# Side-chain swaps in a minibinder for fluoroacetyl-CoA thioesterase

The target is fluoroacetyl-CoA thioesterase from Pseudomonadota.

Target sequence: MNFSTLEAGIAATERHLIVDKQRTISFLGEDLRIYATPRLVNDIEQTCLDYLLTFLDEGENTVGAAVDIRHVGATLLGMSVSIVATVTRVEGRSVTFNVEVRDDVELVATAAHTRVVVNVAKLRSRVQAKAEAAAAGEVEDGVLSPSQFAASR

Starting binder, our first parent: NNKGKLIIEFQILFYKDENGNFVVKLKITIIYDKIETIYEFTFTFSKQEDAEKYIEKLKKKFQEILELLQ

Predicted starting complex, target first:
Amino acid sequence: MNFSTLEAGIAATERHLIVDKQRTISFLGEDLRIYATPRLVNDIEQTCLDYLLTFLDEGENTVGAAVDIRHVGATLLGMSVSIVATVTRVEGRSVTFNVEVRDDVELVATAAHTRVVVNVAKLRSRVQAKAEAAAAGEVEDGVLSPSQFAASR
Amino acid sequence: NNKGKLIIEFQILFYKDENGNFVVKLKITIIYDKIETIYEFTFTFSKQEDAEKYIEKLKKKFQEILELLQ
Repeated sequence: MNFSTLEAGIAATERHLIVDKQRTISFLGEDLRIYATPRLVNDIEQTCLDYLLTFLDEGENTVGAAVDIRHVGATLLGMSVSIVATVTRVEGRSVTFNVEVRDDVELVATAAHTRVVVNVAKLRSRVQAKAEAAAAGEVEDGVLSPSQFAASR
Repeated sequence: NNKGKLIIEFQILFYKDENGNFVVKLKITIIYDKIETIYEFTFTFSKQEDAEKYIEKLKKKFQEILELLQ
């Protein structure tokens, strides 16, 4: 990875999409198909991931470490959305974005999102070791964290 | 039935390169009949203002396209 070009406040990305039916909640009826928060979180993550791929080496990717979202506006099926993510902090293998989401009418969400660069082979090995421990009935105390999967320096 | 449905999404990537130039990358994703096609274009500017003006131009054109799809 090379993040020397990710100057905070300058390095940014924005994605423009239309809210399709699969992005909407369905449980409030067909007249209330609005942009579902879990789908918006996924779109934010994908927007930041696709941006960071530009600066990664072969065998590297990123995983989400944090999402803090305020989803305050409803967006209807068929409306357009902009997701603007600006780099606010780079700390080693960690990149944090400030995110603003607008539909055709207004600002509908804000978020802070952190992604961590991982070496995919190292991540695969750690996940396999955990799967083997779980199958043997041996589960360690502790929660896996993004730092356990960070790409080597 | 989404067969034959056209989906257009785009992403603009912006950063300052190692030479101090401002890079604008445009990624256009077109999905038609479940087939995904991606186009990528790169534009480089010596001044940040020029890159930002070009980004605004791109956003206006894509908003017009998205409105036609609605």

Every structure and binding outcome here is a computed prediction, with no laboratory measurement behind it.

## Gln11 to Glu, Gln70 to Tyr

We swap the binder's Gln11 to Glu and Gln70 to Tyr, and predicted binding is much weaker. Gln11, on the first strand, hydrogen-bonds to the target's Thr13, Arg15 and Thr47 backbone. Glutamate gains a salt bridge with Arg15, but loses Thr47 and brings its negative charge near the target's Asp50, a plausible cost. At the binder's tail, Tyr70 trades a hydrogen bond to the target's Gly78 backbone for contact with Ile18.

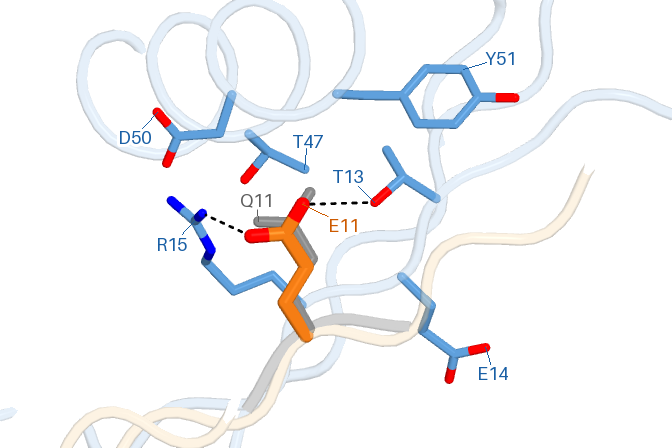
Gln11 to Glu near Thr13, Arg15, Thr47 and Asp50, with the old side chain gray, the new one orange and target residues blue. Dashes in these pictures mark polar contacts in a single prediction; the text goes by what most predictions agree on, which may be fewer bonds.

## Phe14 to Ile, Lys25 to Tyr

Phe14 to Ile with Lys25 to Tyr is predicted to weaken binding greatly. In the parent, Phe14 rests against the target's Ile10, while Lys25, on the second strand, grazes its Thr54. The mutant cannot be placed reliably, so contacts cannot tell us why.

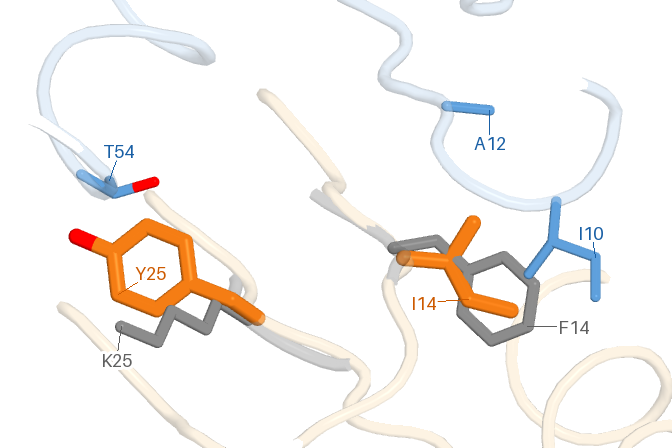
Phe14 to Ile and Lys25 to Tyr, with target Ile10, Ala12 and Thr54.

## Glu9 to Lys, Phe10 to Trp

With Glu9 to Lys and Phe10 to Trp, predicted binding is far weaker. On the parent's first strand, Glu9 forms a salt bridge with the target's Arg23, and Phe10 meets its His16 through both backbone and side chain. Charge reversal is a reasonable suspect, but this mutant has no dependable docked structure and doesn't separate the swaps.

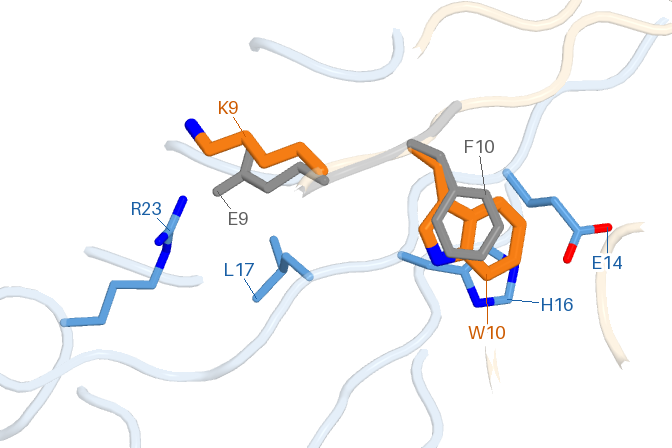
Glu9 to Lys and Phe10 to Trp, overlaid on the parent's pose near target His16, Leu17 and Arg23.

## Phe14 to Ser, Gln48 to Lys

Combining Phe14 to Ser with Gln48 to Lys is predicted to weaken binding. Serine keeps the backbone bonds to the target's Ala12 and Tyr51, and replaces the ring's packing with hydrogen bonds to the Ile10 and Ala12 backbones. Position 48, in the binder's helix, only brushes Ile10 before and after.

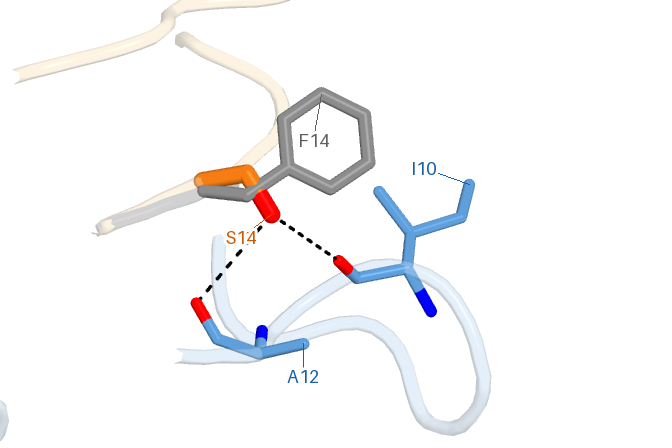
Phe14 to Ser beside target Ile10 and Ala12.

## Gln11 to Glu, Phe14 to Ser

Now pair Gln11 to Glu with Phe14 to Ser: predicted binding is much weaker. The mutant's position on the target is uncertain. Both Glu11 mutants fare badly, which fits the idea that an acid is unwelcome beside the target's Asp50.

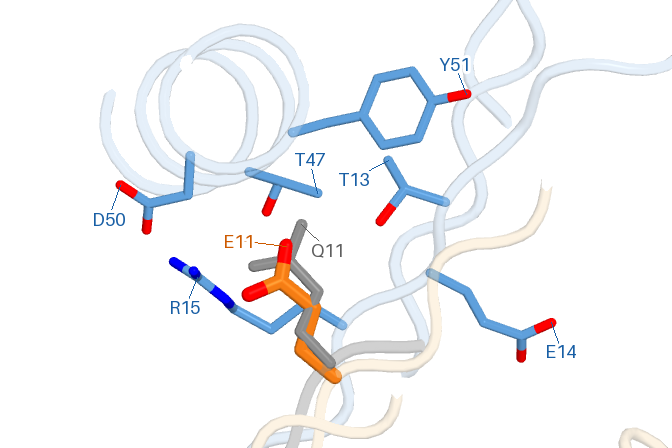
Gln11 to Glu, overlaid on the parent's pose near target Thr13, Arg15 and Asp50.

## Gln11 to Trp, Tyr15 to Arg

For Gln11 to Trp plus Tyr15 to Arg, predicted binding is weaker. Tryptophan lies against the target's Arg15, Asp50 and Tyr51 and still bonds to Thr13, but loses the hydrogen bonds to Arg15 and Thr47. The binder's new arginine stays against the target's Phe55 and bonds to Thr5 and the Thr54 backbone. Perhaps these gains cannot replace glutamine's polar fit or tyrosine's ring.

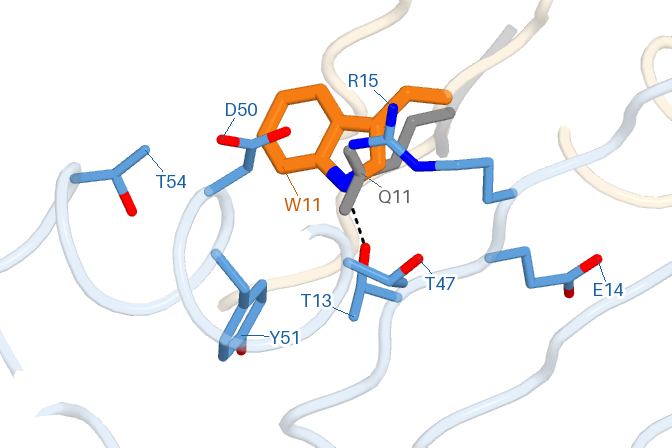
Gln11 to Trp among target Thr13, Arg15, Asp50 and Tyr51.

## Ile12 to Met, Leu13 to Ile

Ile12 to Met with Leu13 to Ile leaves predicted binding about the same. Met12 preserves the backbone pairing and packing with the target's Glu14, and Ile13 still touches its Tyr51. These strand positions seem to tolerate similar hydrophobic residues, but we keep the parent.

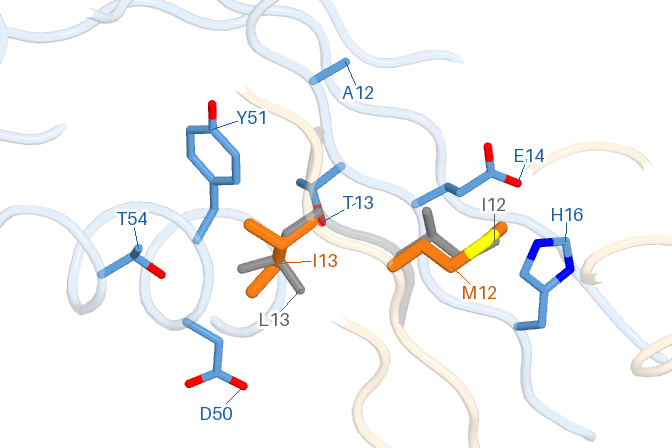
Ile12 to Met and Leu13 to Ile, with target Thr13, Glu14 and Tyr51.

## Phe14 to Ser

With Phe14 to Ser alone, predicted binding is essentially unchanged. Packing against the target's Ile10 disappears, while the backbone bonds to Ala12 and Tyr51 survive. The ring looks dispensable, so suspicion shifts to serine's earlier partners, Gln48 to Lys and Gln11 to Glu, at least in those combinations. The contacts offer no reason for a penalty from Lys48.

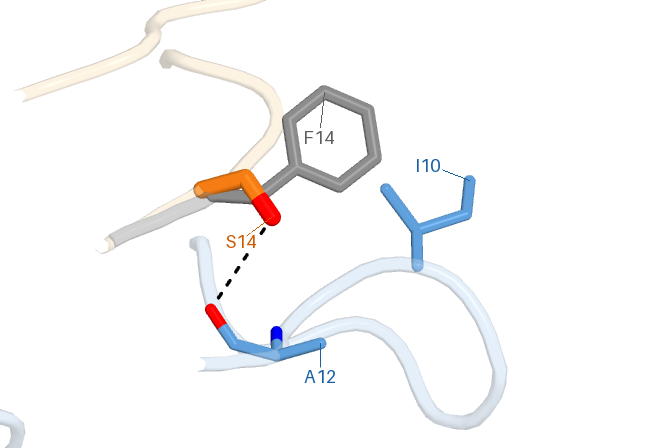
Phe14 to Ser, with target Ile10 and Ala12.

## Glu9 to Lys

By itself, Glu9 to Lys is predicted to weaken binding sharply. No convincing bound arrangement emerges. In the parent, glutamate lies against the target's Leu17 and pairs with Arg23, so lysine would probably turn attraction into repulsion. This swap could account for the earlier result with Trp10.

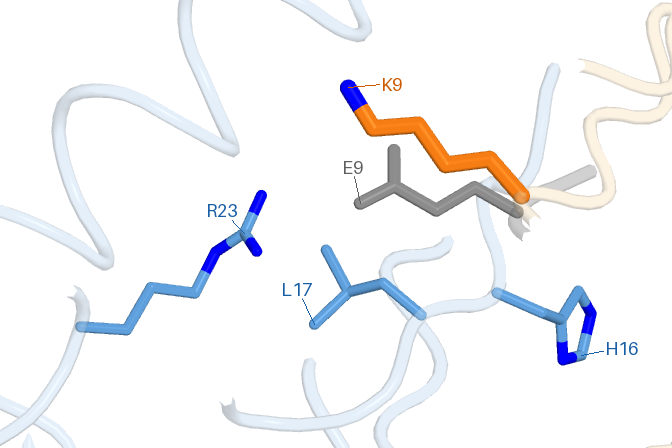
Glu9 to Lys, overlaid on the parent's pose near target His16, Leu17 and Arg23.

## Phe10 to Ile, Ile12 to Asn

Take Phe10 to Ile with Ile12 to Asn, and predicted binding is far weaker. The parent residues pair with the target's strand at His16 and Glu14 and pack against those same residues. Removing a ring and adding a polar group may undermine that packing, though the mutant's placement is too uncertain to check.

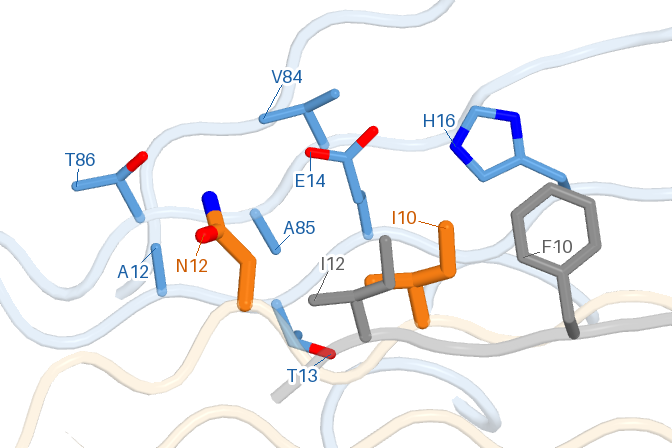
Phe10 to Ile and Ile12 to Asn, overlaid on the parent's pose near target Thr13, Glu14 and His16.

## Leu69 to Tyr

Leu69 to Tyr makes little difference to predicted binding. Near the end of the binder's helix, leucine just reaches the target's Ile18, and tyrosine finds no lasting contact. There seems to be little to lose here in this parent.

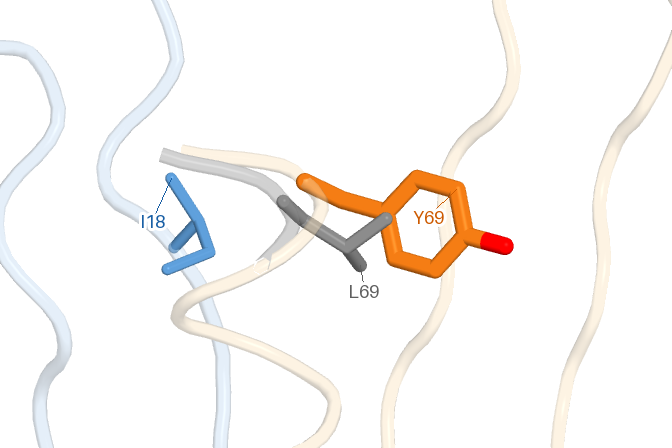
Leu69 to Tyr near target Ile18.

## Asp17 to Asn

Asp17 to Asn is predicted to weaken binding severely. This first-strand aspartate hardly meets the target, just skimming Thr5, yet its neutral counterpart leaves the binder without a trustworthy placement. The contacts don't explain it.

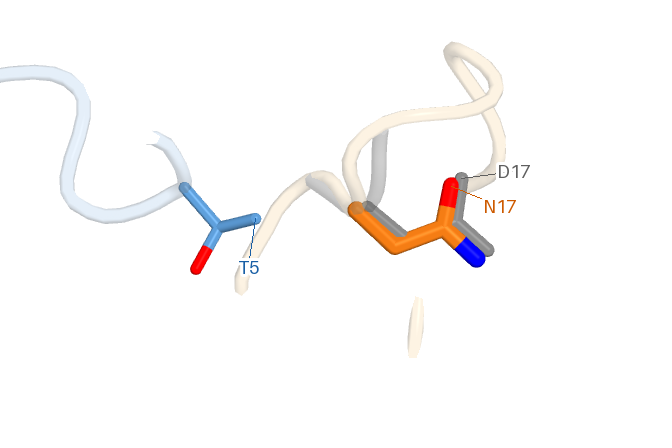
Asp17 to Asn, overlaid on the parent's pose near target Thr5.

## Ile12 to Asn, Leu13 to Met

When Ile12 to Asn accompanies Leu13 to Met, predicted binding is much weaker. The parent residues touch the target's Glu14 and Tyr51; the mutant gives no reliable complex. Both Asn12 mutants do poorly while Met12 is tolerated, suggesting a hydrophobic preference, although asparagine is never tested alone.

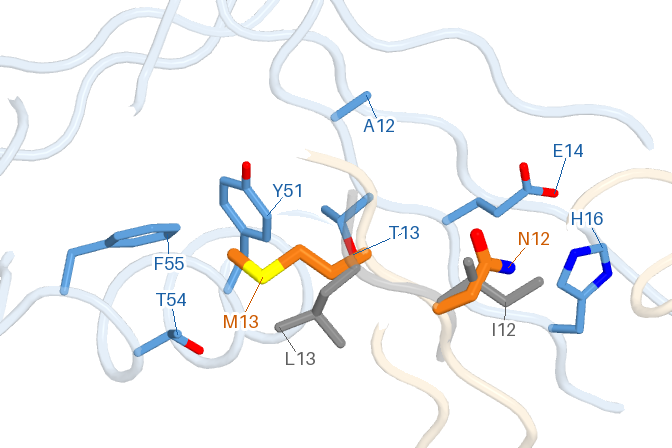
Ile12 to Asn and Leu13 to Met, overlaid on the parent's pose near target Glu14 and Tyr51.

## Leu66 to Trp

Swap Leu66 to Trp, and predicted binding is stronger. From the binder's helix, leucine touches the target's Ile18, whereas the broad indole also reaches His16 and Ser80. That wider coverage apparently outweighs losing the bond from the binder's Gln70 to the target's Gly78. This mutant becomes the parent.

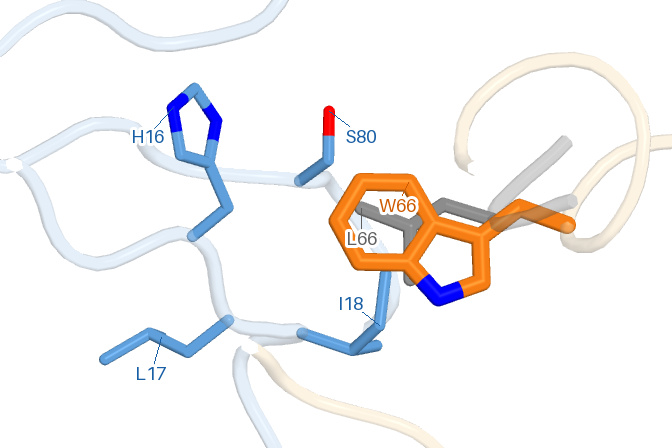
Leu66 to Trp, with target His16, Leu17, Ile18 and Ser80.

## Leu13 to Phe, Tyr15 to Trp

Adding Leu13 to Phe and Tyr15 to Trp is predicted to strengthen binding. Both face a target helix. Phe13 keeps the contact with its Tyr51 and adds Asp50, while Trp15 keeps Phe55 and adds Thr54. Larger aromatic surfaces plausibly cover this helix better, though we cannot divide the credit. Both swaps join Trp66 in the new parent.

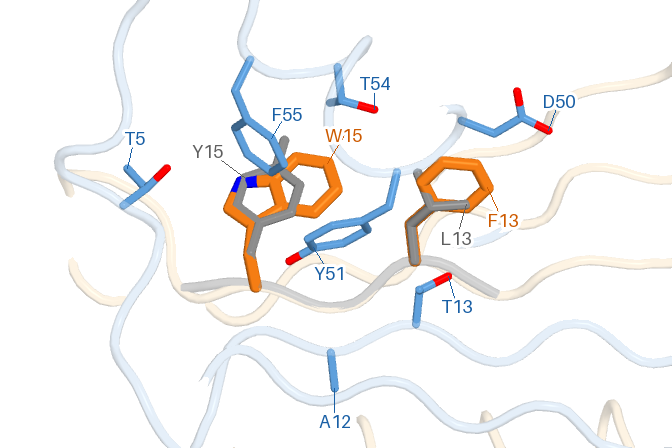
Leu13 to Phe and Tyr15 to Trp, with target Asp50, Tyr51, Thr54 and Phe55.

## Glu9 to Ala, Gln11 to His

After Glu9 to Ala and Gln11 to His, predicted binding is far weaker. Alanine gives up the target's Leu17 and Arg23. Histidine retains most of glutamine's contacts but misses the bond to the target's Thr47 backbone. The lost salt bridge is a likely contributor, consistent with Lys9, but either swap may matter.

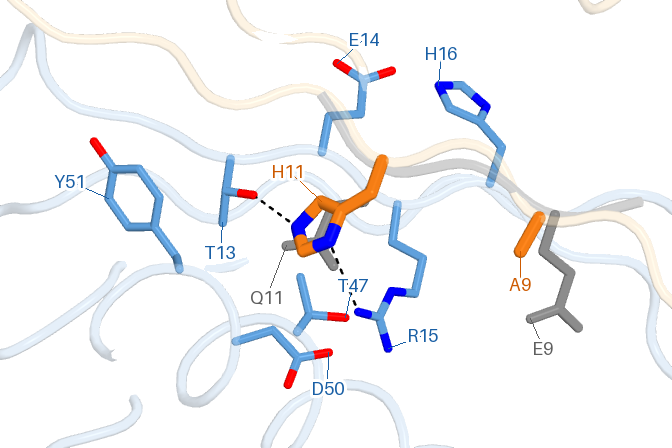
Glu9 to Ala and Gln11 to His, with target Thr13, Arg15, His16 and Thr47.

## Lys59 to Arg, Trp66 to Leu

With Lys59 to Arg and Trp66 to Leu, both in the binder's helix, predicted binding is stronger. Arginine keeps the salt bridge to the target's Glu14 but leaves His16, which the binder's Phe62 now touches. The restored leucine loses the target's Leu17 yet holds His16, Ile18 and Ser80. Nearby, the binder's Leu69 settles against Ile18 and Gln70 regains Gly78. The helix may sit better overall, but neither swap is isolated. We keep both.

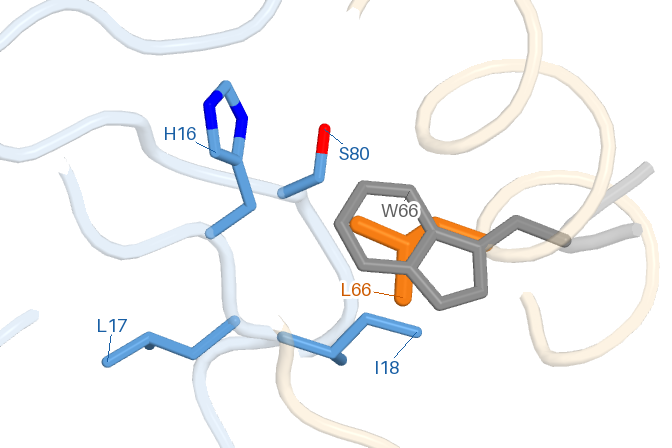
Trp66 to Leu, with target His16, Leu17, Ile18 and Ser80.

## The resulting binder

This last mutant is the best overall. It differs from the start by Leu13 to Phe, Tyr15 to Trp and Lys59 to Arg. Its predicted binding is much stronger than the start's, and its interface is modelled with confidence.

Final sequence: NNKGKLIIEFQIFFWKDENGNFVVKLKITIIYDKIETIYEFTFTFSKQEDAEKYIEKLRKKFQEILELLQ

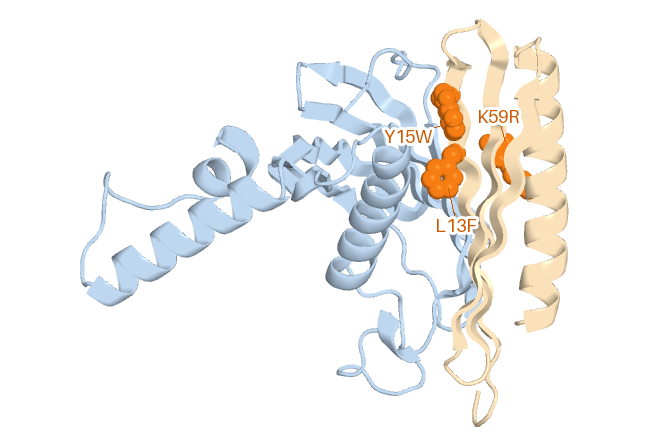
The whole final complex, with the target pale blue, the binder pale orange and side chains that differ from the start as orange spheres.

## What this target wants

The predictions favor a binder strand whose positions 10, 12 and 14 pair with the target's backbone at His16, Glu14 and Ala12. Along it, they favor glutamate at 9 for the target's Arg23, neutral, hydrogen-bonding glutamine at 11, a hydrophobic residue at 12, and large aromatics at 13 and 15 against the target helix. Position 14 accepts serine as well as phenylalanine.

On the binder's helix, they favor a positive residue at 59 facing the target's Glu14, and a hydrophobic one at 66 over His16, Ile18 and Ser80. Arginine with leucine is the best combination seen.

The clearest swaps to avoid are Glu9 to Lys and Asp17 to Asn, each predicted to weaken binding greatly on its own. Replacing Phe10 or Gln11, or introducing Asn12, also looks risky, though that evidence comes only from paired swaps.